Side-chain changes in a nanobody against a CENP-V/GFA domain protein

The starting design was a 116-residue nanobody set against a CENP-V/GFA domain-containing protein from Alphaproteobacteria. All structures were predicted, and every statement about binding rests on evaluating their interfaces by computation rather than by experiment.

Target sequence: MTGTCLCGAVSVTIDAKPDFIHDCNCDLCRKSGGAWGYFSASQISTDGSTLSVMRTDKAEPAAEVHSCRSCSATTHFTMAKSFTDKHGPIDMVGVNMRLFSPMDLEGVEVRFPNGRDWSGDGAFEYRRPAITIGDDIGW

Starting nanobody: EVQLVESGGGLVQAGGSLGLSCSASGLDFSEYDMGWYRQAPGKQREFVARISNYGRLFYADTVKGRFTISRDNAKNTVYLQMNSLKPEDTAVYYCSSLGVVFMFYWGQGTLVTVSS

The two are predicted to dock like this:
């Protein structure tokens, strides 16, 4: 299945729906508009030119966030080289699931981590109950 | 709370083999990347091996061909089989888990001593 940015210049193709979507309320996620499905690099392909940036509000960011150069839509994140140089290789790409039609995502659970209040340590707490994408769910 | 408990460390002769295991609790194990790190006296902790939740394997160059990482999701356990051991493999070996927000959990470590 394929999701696109607003202008269509960048596309992200995934082999299958993610196991879940993280709709997090931390500053990165709120300000980028990203709601993430997580994938192995072998499960996705991207096409089109993106701008990547690292978040500036943390000393050791793990991810580079990509956006479309033409329309600014957030498309995906990749692992920051500085993080993997320190910790070894990590096989993870985050895809902004908002690039996909909700109809394509039917049956996927959306989880709502409270990233704003998360200490950086321990498991997430959730700010509200998870939902499942369907006919009568506005996500 | 997340707990990682290593076992299997000990004294072994150079050229020998040793198997480590790590039991995990307090997490949804199948959703985590699992790994091994080691720390020799006076050195920084270094990456040894990782197995992703998708089953992809990564090894430090210094251990490729000698060490094998594996996991058993039904037992919430990750393993490190170490063959052709060398004195420079002497270290405390730490089990790690890595979640989707790049948070590491660490075990207490198990000592491996390789004598010449």
């Amino acid at each position: 299945m394929t999701g696109t940015c607003l202008c269509g210049a960048v596309s992200v193709t995934i082999d299958a729906k993610p196991d879940f979507i993280h709709d997090c309320n931390c500053d990165l996620c709120r300000k980028s508009g990203g709601a993430w499905g997580y994938f192995s690099a072998s499960q996705i392909s991207t096409d089109g030119s993106t701008l990547s940036v690292m978040r500036t509000d943390k000393a050791e960011p793990a991810a580079e966030v990509h956006s479309c150069r033409s329309c600014s839509a957030t498309t995906h994140f990749t692992m920051a080289k500085s993080f993997t140089d320190k910790h070894g290789p990590i096989d993870m790409v985050g895809v902004n699931m908002r690039l996909f039609s909700p109809m394509d995502l039917e049956g996927v659970e959306v989880r709502f981590p409270n990233g704003r209040d998360w200490s950086g340590d321990g498991a997430f707490e959730y700010r509200r109950p998870a939902i499942t994408i369907g006919d009568d769910i506005g996500w | 709370e997340v707990q990682l408990v290593e076992s299997g460390g000990g004294l072994v002769q150079a050229g020998g083999s040793l198997g480590l295991s790590c039991s995990a609790s307090g997490l949804d194990f199948s959703e985590y990347d699992m790994g091994w790190y080691r720390q020799a006296p006076g050195k920084q902790r270094e990456f040894v091996a990782r197995i992703s939740n998708y089953g992809r394997l990564f090894y430090a160059d210094t251990v490729k061909g000698r060490f094998t990482i594996s996991r058993d999701n039904a037992k919430n356990t990750v393993y490190l089989q170490m063959n052709s051991l060398k004195p420079e493999d002497t270290a405390v070996y730490y089990c790690s888990s890595l979640g989707v927000v790049f948070m590491f959990y660490w075990g207490q470590g198990t000592l491996v001593t390789v004598s010449s």

Numbering runs sequentially along each chain and follows no antibody scheme. The nanobody's framework residues Y37 and F47, with R50, R56 and F58 of CDR2, lay along target residues H87 to D91, where a helix gives way to a loop. Its CDR3 spread over a largely hydrophobic target surface that included Y38, F77, M79, F83, M92, W118 and F124. Each trial changed the parent sequence, meaning the best nanobody so far, and was compared with it.

Trial 1. S52P, in CDR2, was computed to be strongly unfavorable. Neither residue touched the target steadily, but the salt bridge from binder R56 to target D91 disappeared. Proline restricts the backbone and may have distorted the loop carrying R56.

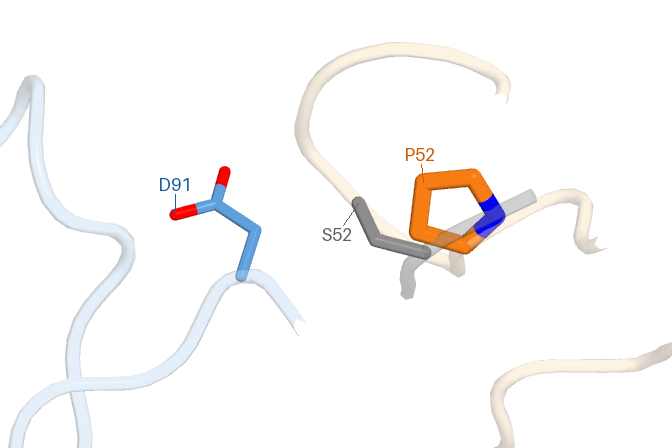
S52P near target D91, with the old side chain gray, the new one orange and target residues blue. Dashes in these pictures mark polar contacts in a single prediction; only those that persist from model to model count as bonds in the text.

Trial 2. With R50L, in CDR2, computed binding went down sharply. Arginine had hydrogen-bonded to the backbone of target H87 and P89, which a leucine side chain cannot do, and the variant found no convincing pose.

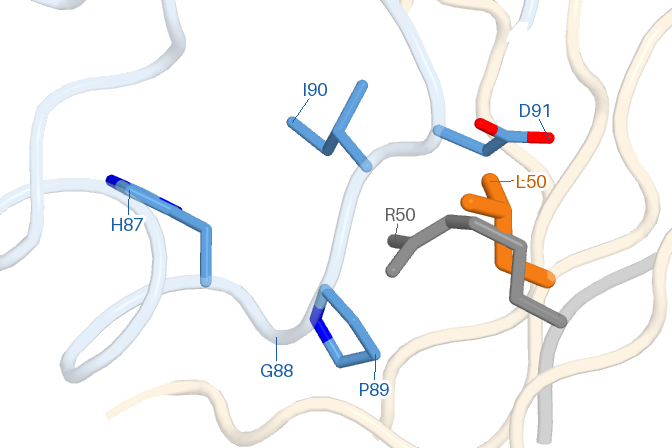
R50L beside target residues H87 to D91.

Trial 3. F104Y, in CDR3, was predicted to be very harmful. Phenylalanine had rested against the target's helical F83 and H87, whereas the tyrosine variant could not be placed reliably. The added hydroxyl may have been too polar or too protruding for this spot.

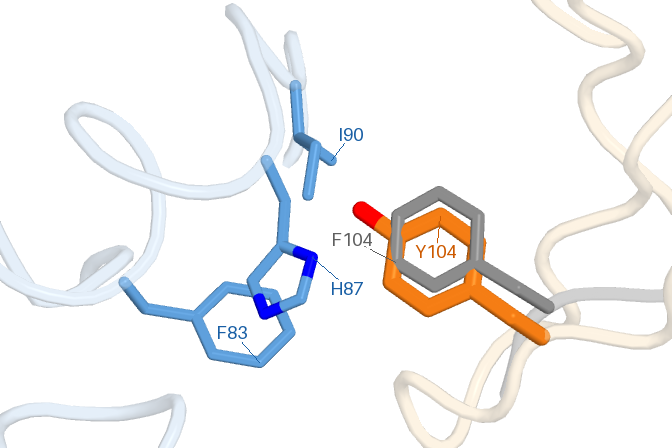
F104Y with target F83, H87 and I90.

Trial 4. F58L, in CDR2, came out far behind in the prediction. The ring had lain against target P89 and D91, and without it the pose became uncertain. Flat aromatic faces stack well on proline, and branched leucine probably made a poor substitute.

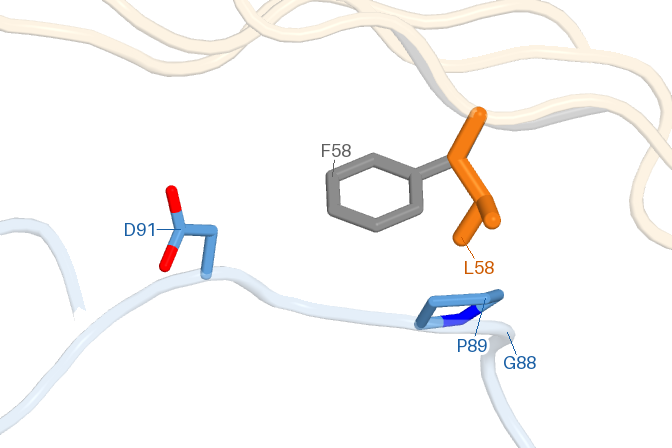
F58L, overlaid on the parent's pose, with target G88, P89 and D91.

Trial 5. D33G, in CDR1, was computed to be unfavorable. Aspartate had only grazed target I90, and glycine made no lasting contact. Binder V100 also lost target M92, and binder M103 lost target D121, suggesting that D33 helped support CDR3.

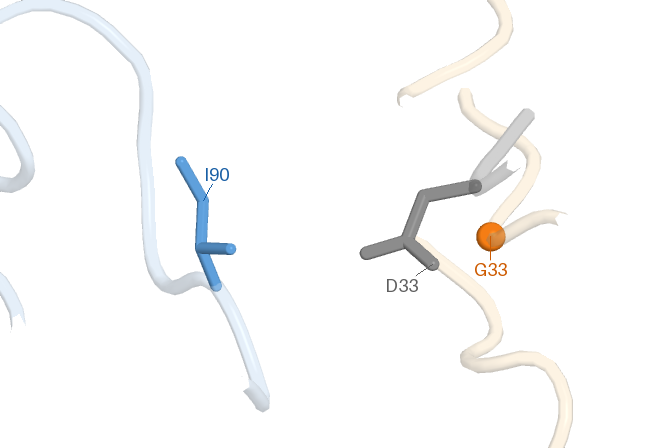
D33G beside target I90.

Trial 6. R50Q was predicted to be very harmful, and no dependable pose emerged. Glutamine can donate hydrogen bonds, but it is shorter than arginine and uncharged, so it may have been unable to hold the backbone of target H87 and P89.

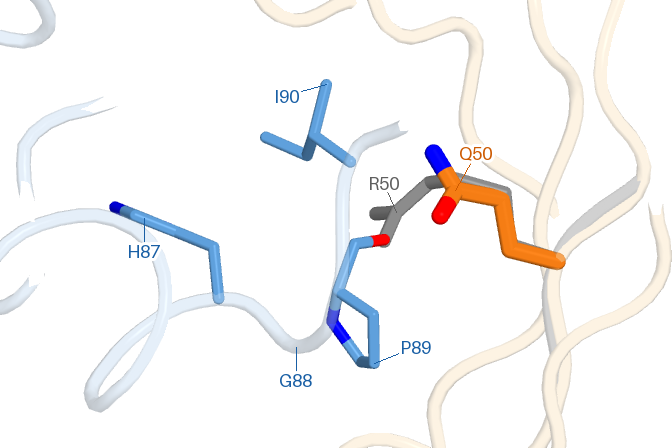
R50Q, overlaid on the parent's pose, with target residues H87 to I90.

Trial 7. Under F58Y/F102L, computed binding went down steeply. In the parent, binder F58 had met target P89 and D91, while F102 in CDR3 had nestled among target A62, F77, M79, F83 and M92. The variant had no trustworthy pose, and this trial alone could not assign the loss to either change.

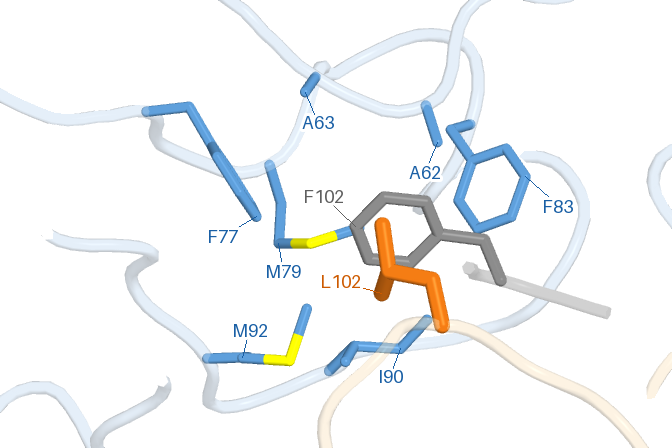
The F102L change among target A62, F77, M79, F83 and M92.

Trial 8. F58W came out far behind in the prediction. Tryptophan kept target P89 but lost D91, as did binder R56. In CDR3, V101 gained target H22 and Y38, while V100 lost M92 and F102 lost F83. The larger ring seemed to have shifted the whole interface.

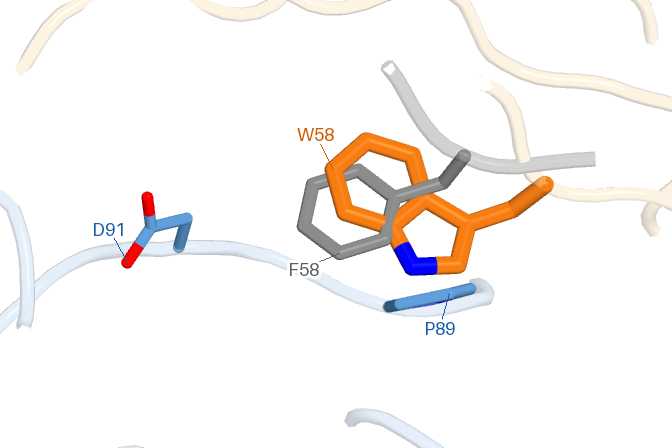
F58W with target P89 and D91.

Trial 9. V100F, in CDR3, was predicted to be harmless but no improvement. Valine had touched target Y38 and M92; phenylalanine kept Y38 and exchanged M92 for F20 and H22. Binder Y54 also gained a hydrogen bond to the backbone of target S40. Gains and losses apparently balanced, and valine was retained.

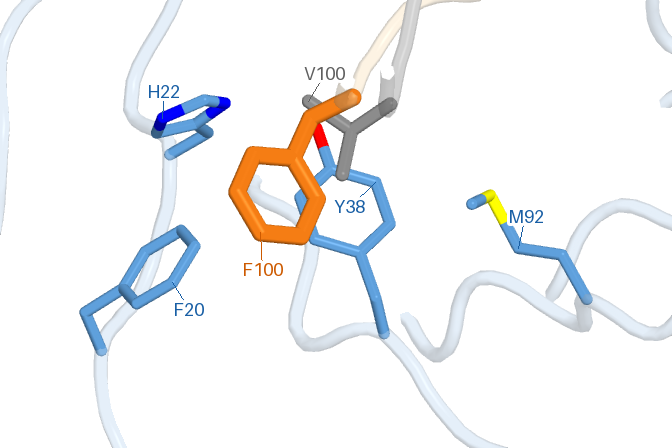
V100F among target F20, H22, Y38 and M92.

Trial 10. F58Y alone was computed to be strongly unfavorable. Like tryptophan, tyrosine held target P89 but not D91, and binder R56 no longer packed against D91. CDR3 gained some contacts and lost others. With leucine, tryptophan and tyrosine all behind, the site appeared to fit phenylalanine's shape closely.

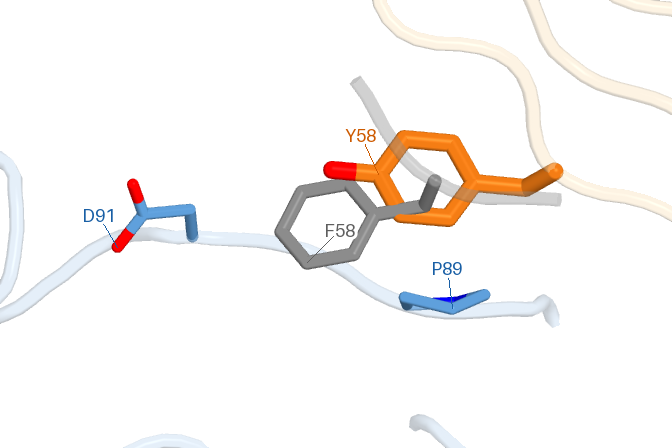
F58Y with target P89 and D91.

Trial 11. With R50M, computed binding went down sharply and the pose was again unresolved. Methionine is long and flexible but cannot donate hydrogen bonds to the backbone of target H87 and P89. Together, the replacements suggested that this position needed both arginine's reach and its charged, hydrogen-donating tip.

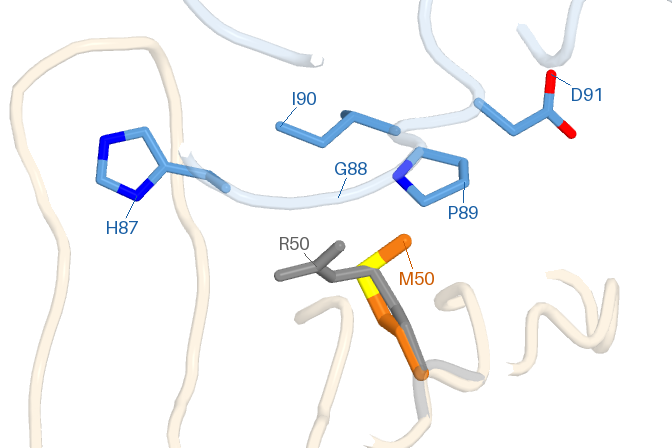
R50M, overlaid on the parent's pose, with target residues H87 to D91.

Trial 12. V101M, in CDR3, came out far ahead in the prediction. Methionine kept valine's contacts with target W118 and F124 and extended to H22 and P113. Its longer chain probably filled space among these rings that valine had left empty. Although binder V100 lost target M92 and binder F102 lost F83, this variant became the parent sequence.

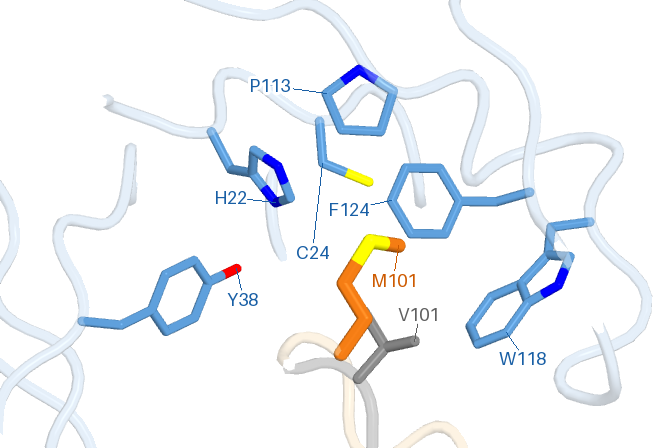
V101M among target H22, P113, W118 and F124.

Trial 13. F102L alone left computed binding essentially unchanged. Leucine kept target A62, M79 and M92 while losing A63 and F77, so a smaller hydrophobic side chain seemed sufficient here. This pointed to F58Y as the main problem in trial 7, although the parent had since changed. Phenylalanine was kept.

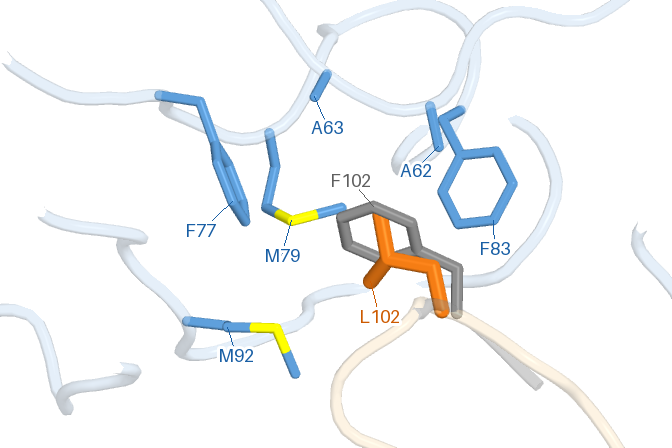
F102L with target A62, A63, F77, M79 and M92.

Trial 14. Y54W/R56T, both in CDR2, was predicted to be helpful. Tyrosine had touched target S40 and Q43, whereas the broader tryptophan covered Y38, F39, S40 and M92. Threonine replaced arginine's salt bridge to target D91 with a hydrogen bond. Elsewhere, binder E31 formed a salt bridge with target R111, and binder R50 and F58 reached target I90. Better hydrophobic burial was a plausible cause, but neither change was tested alone. Both entered the parent sequence.

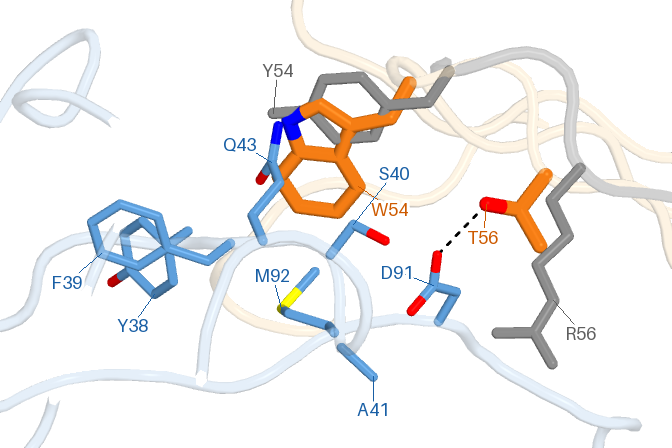
Y54W/R56T with target Y38, F39, S40, Q43, D91 and M92.

Trial 15. G99R/F102L, both in CDR3, was computed to be unfavorable. Glycine had just brushed target M92, while arginine brought a positive charge close to target R111. Leucine kept target A62 and M79 and traded F77 and M92 for F83, and binder M101 lost target H22 and W118. Since F102L had been harmless in an earlier parent, repulsion or crowding from R99 was the likelier cause.

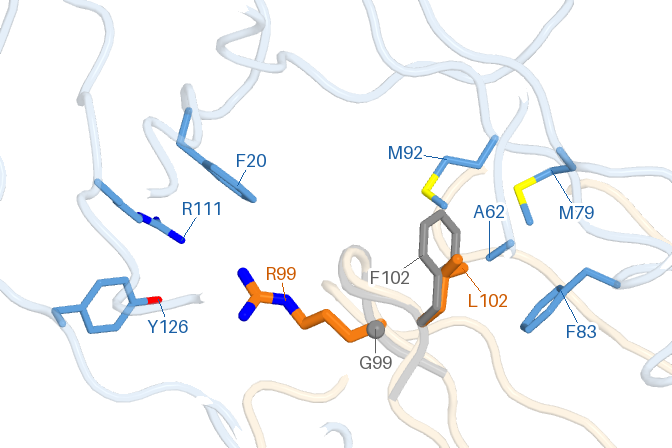
G99R/F102L with target F20, A62, M79, F83, M92 and R111.

Trial 16. With N53M, in CDR2, computed binding went up. Asparagine had made no consistent contact, and methionine only skimmed target M92. Meanwhile, binder R50 lost its hydrogen bond to target H87, and binder V100 lost target F20. The contacts did not explain the gain. The change was carried into the parent sequence.

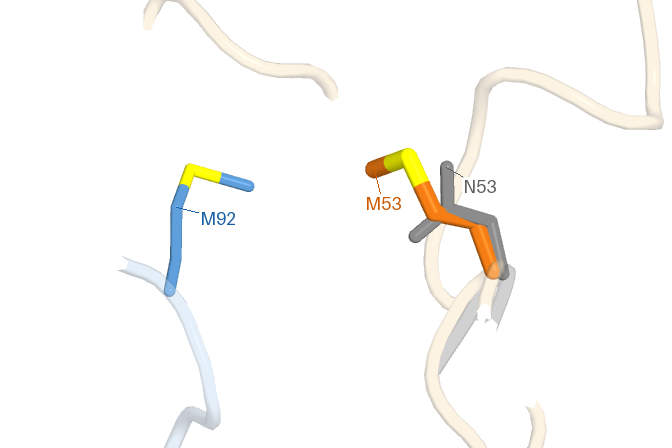
N53M beside target M92.

Trial 17. F104M came out level in the prediction. Methionine stayed against target H87 but gave up F83, and binder R50 regained its hydrogen bond to H87. Set beside F104Y, this suggested that the site accepted a flexible nonpolar chain more readily than a hydroxyl-bearing ring. The parent kept phenylalanine.

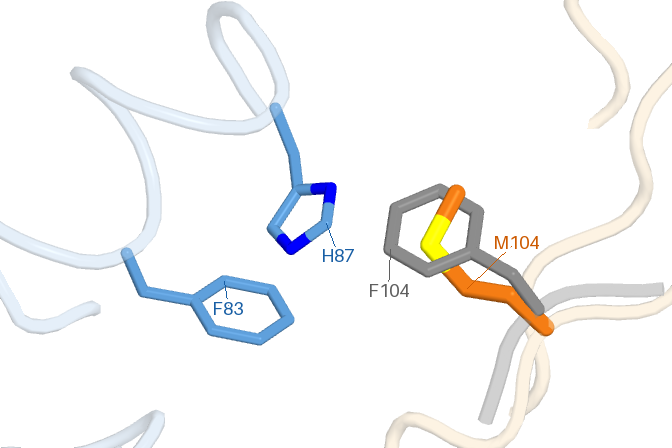
F104M with target F83 and H87.

Trial 18. D33E/W54L was predicted to be very harmful. Glutamate lay against target M92, where aspartate had grazed I90, and leucine kept target F39 and S40 but lost Y38 and M92. Binder M101 also lost target H22 and P113. New contacts, including a salt bridge from binder D28 to target R111, did not compensate. Reduced hydrophobic cover may have mattered, but the two changes were not separated.

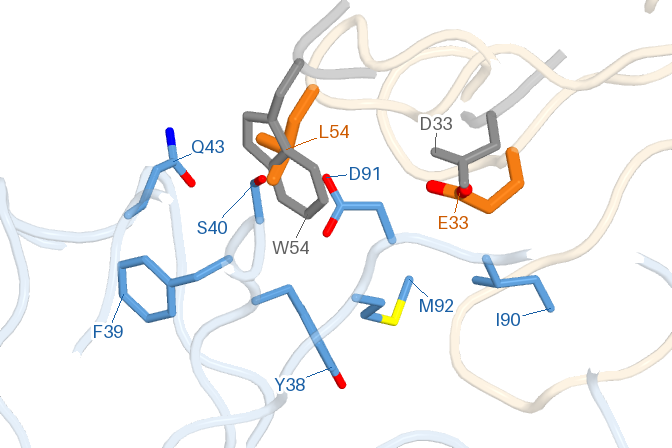
D33E/W54L with target Y38, F39, S40, I90, D91 and M92.

The best design was the parent sequence from trial 16, carrying N53M/Y54W/R56T/V101M. It came out far ahead of the starting design in the prediction, with a confidently modelled interface.

Final nanobody: EVQLVESGGGLVQAGGSLGLSCSASGLDFSEYDMGWYRQAPGKQREFVARISMWGTLFYADTVKGRFTISRDNAKNTVYLQMNSLKPEDTAVYYCSSLGVMFMFYWGQGTLVTVSS

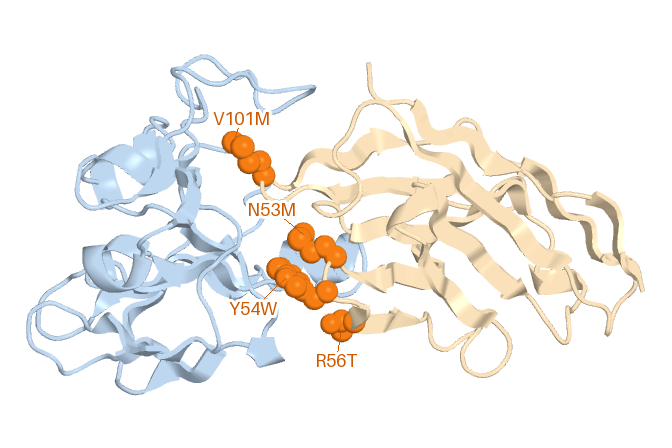
The final complex, with the target pale blue, the binder pale orange and the changed side chains as orange spheres.

Along the target's H87 to D91 stretch, the predictions favored arginine at binder position 50 to hydrogen-bond with the backbone and phenylalanine at 58 to lie against P89, flanked by the unchanged framework residues Y37 and F47. On the hydrophobic surface, they favored methionine at binder position 101, reaching target H22, P113, W118 and F124. Nonpolar side chains also suited binder positions 100, 102 and 104, with some freedom of size. In CDR2, they favored W54 over target Y38 and M92 paired with T56 at target D91, and M53 for reasons that remained unclear.

The predictions argued against replacing binder R50 or F58, and against proline at 52, glycine at 33, tyrosine at 104 and the D33E/W54L pair. A positive charge at binder position 99, near target R111, was probably also best avoided.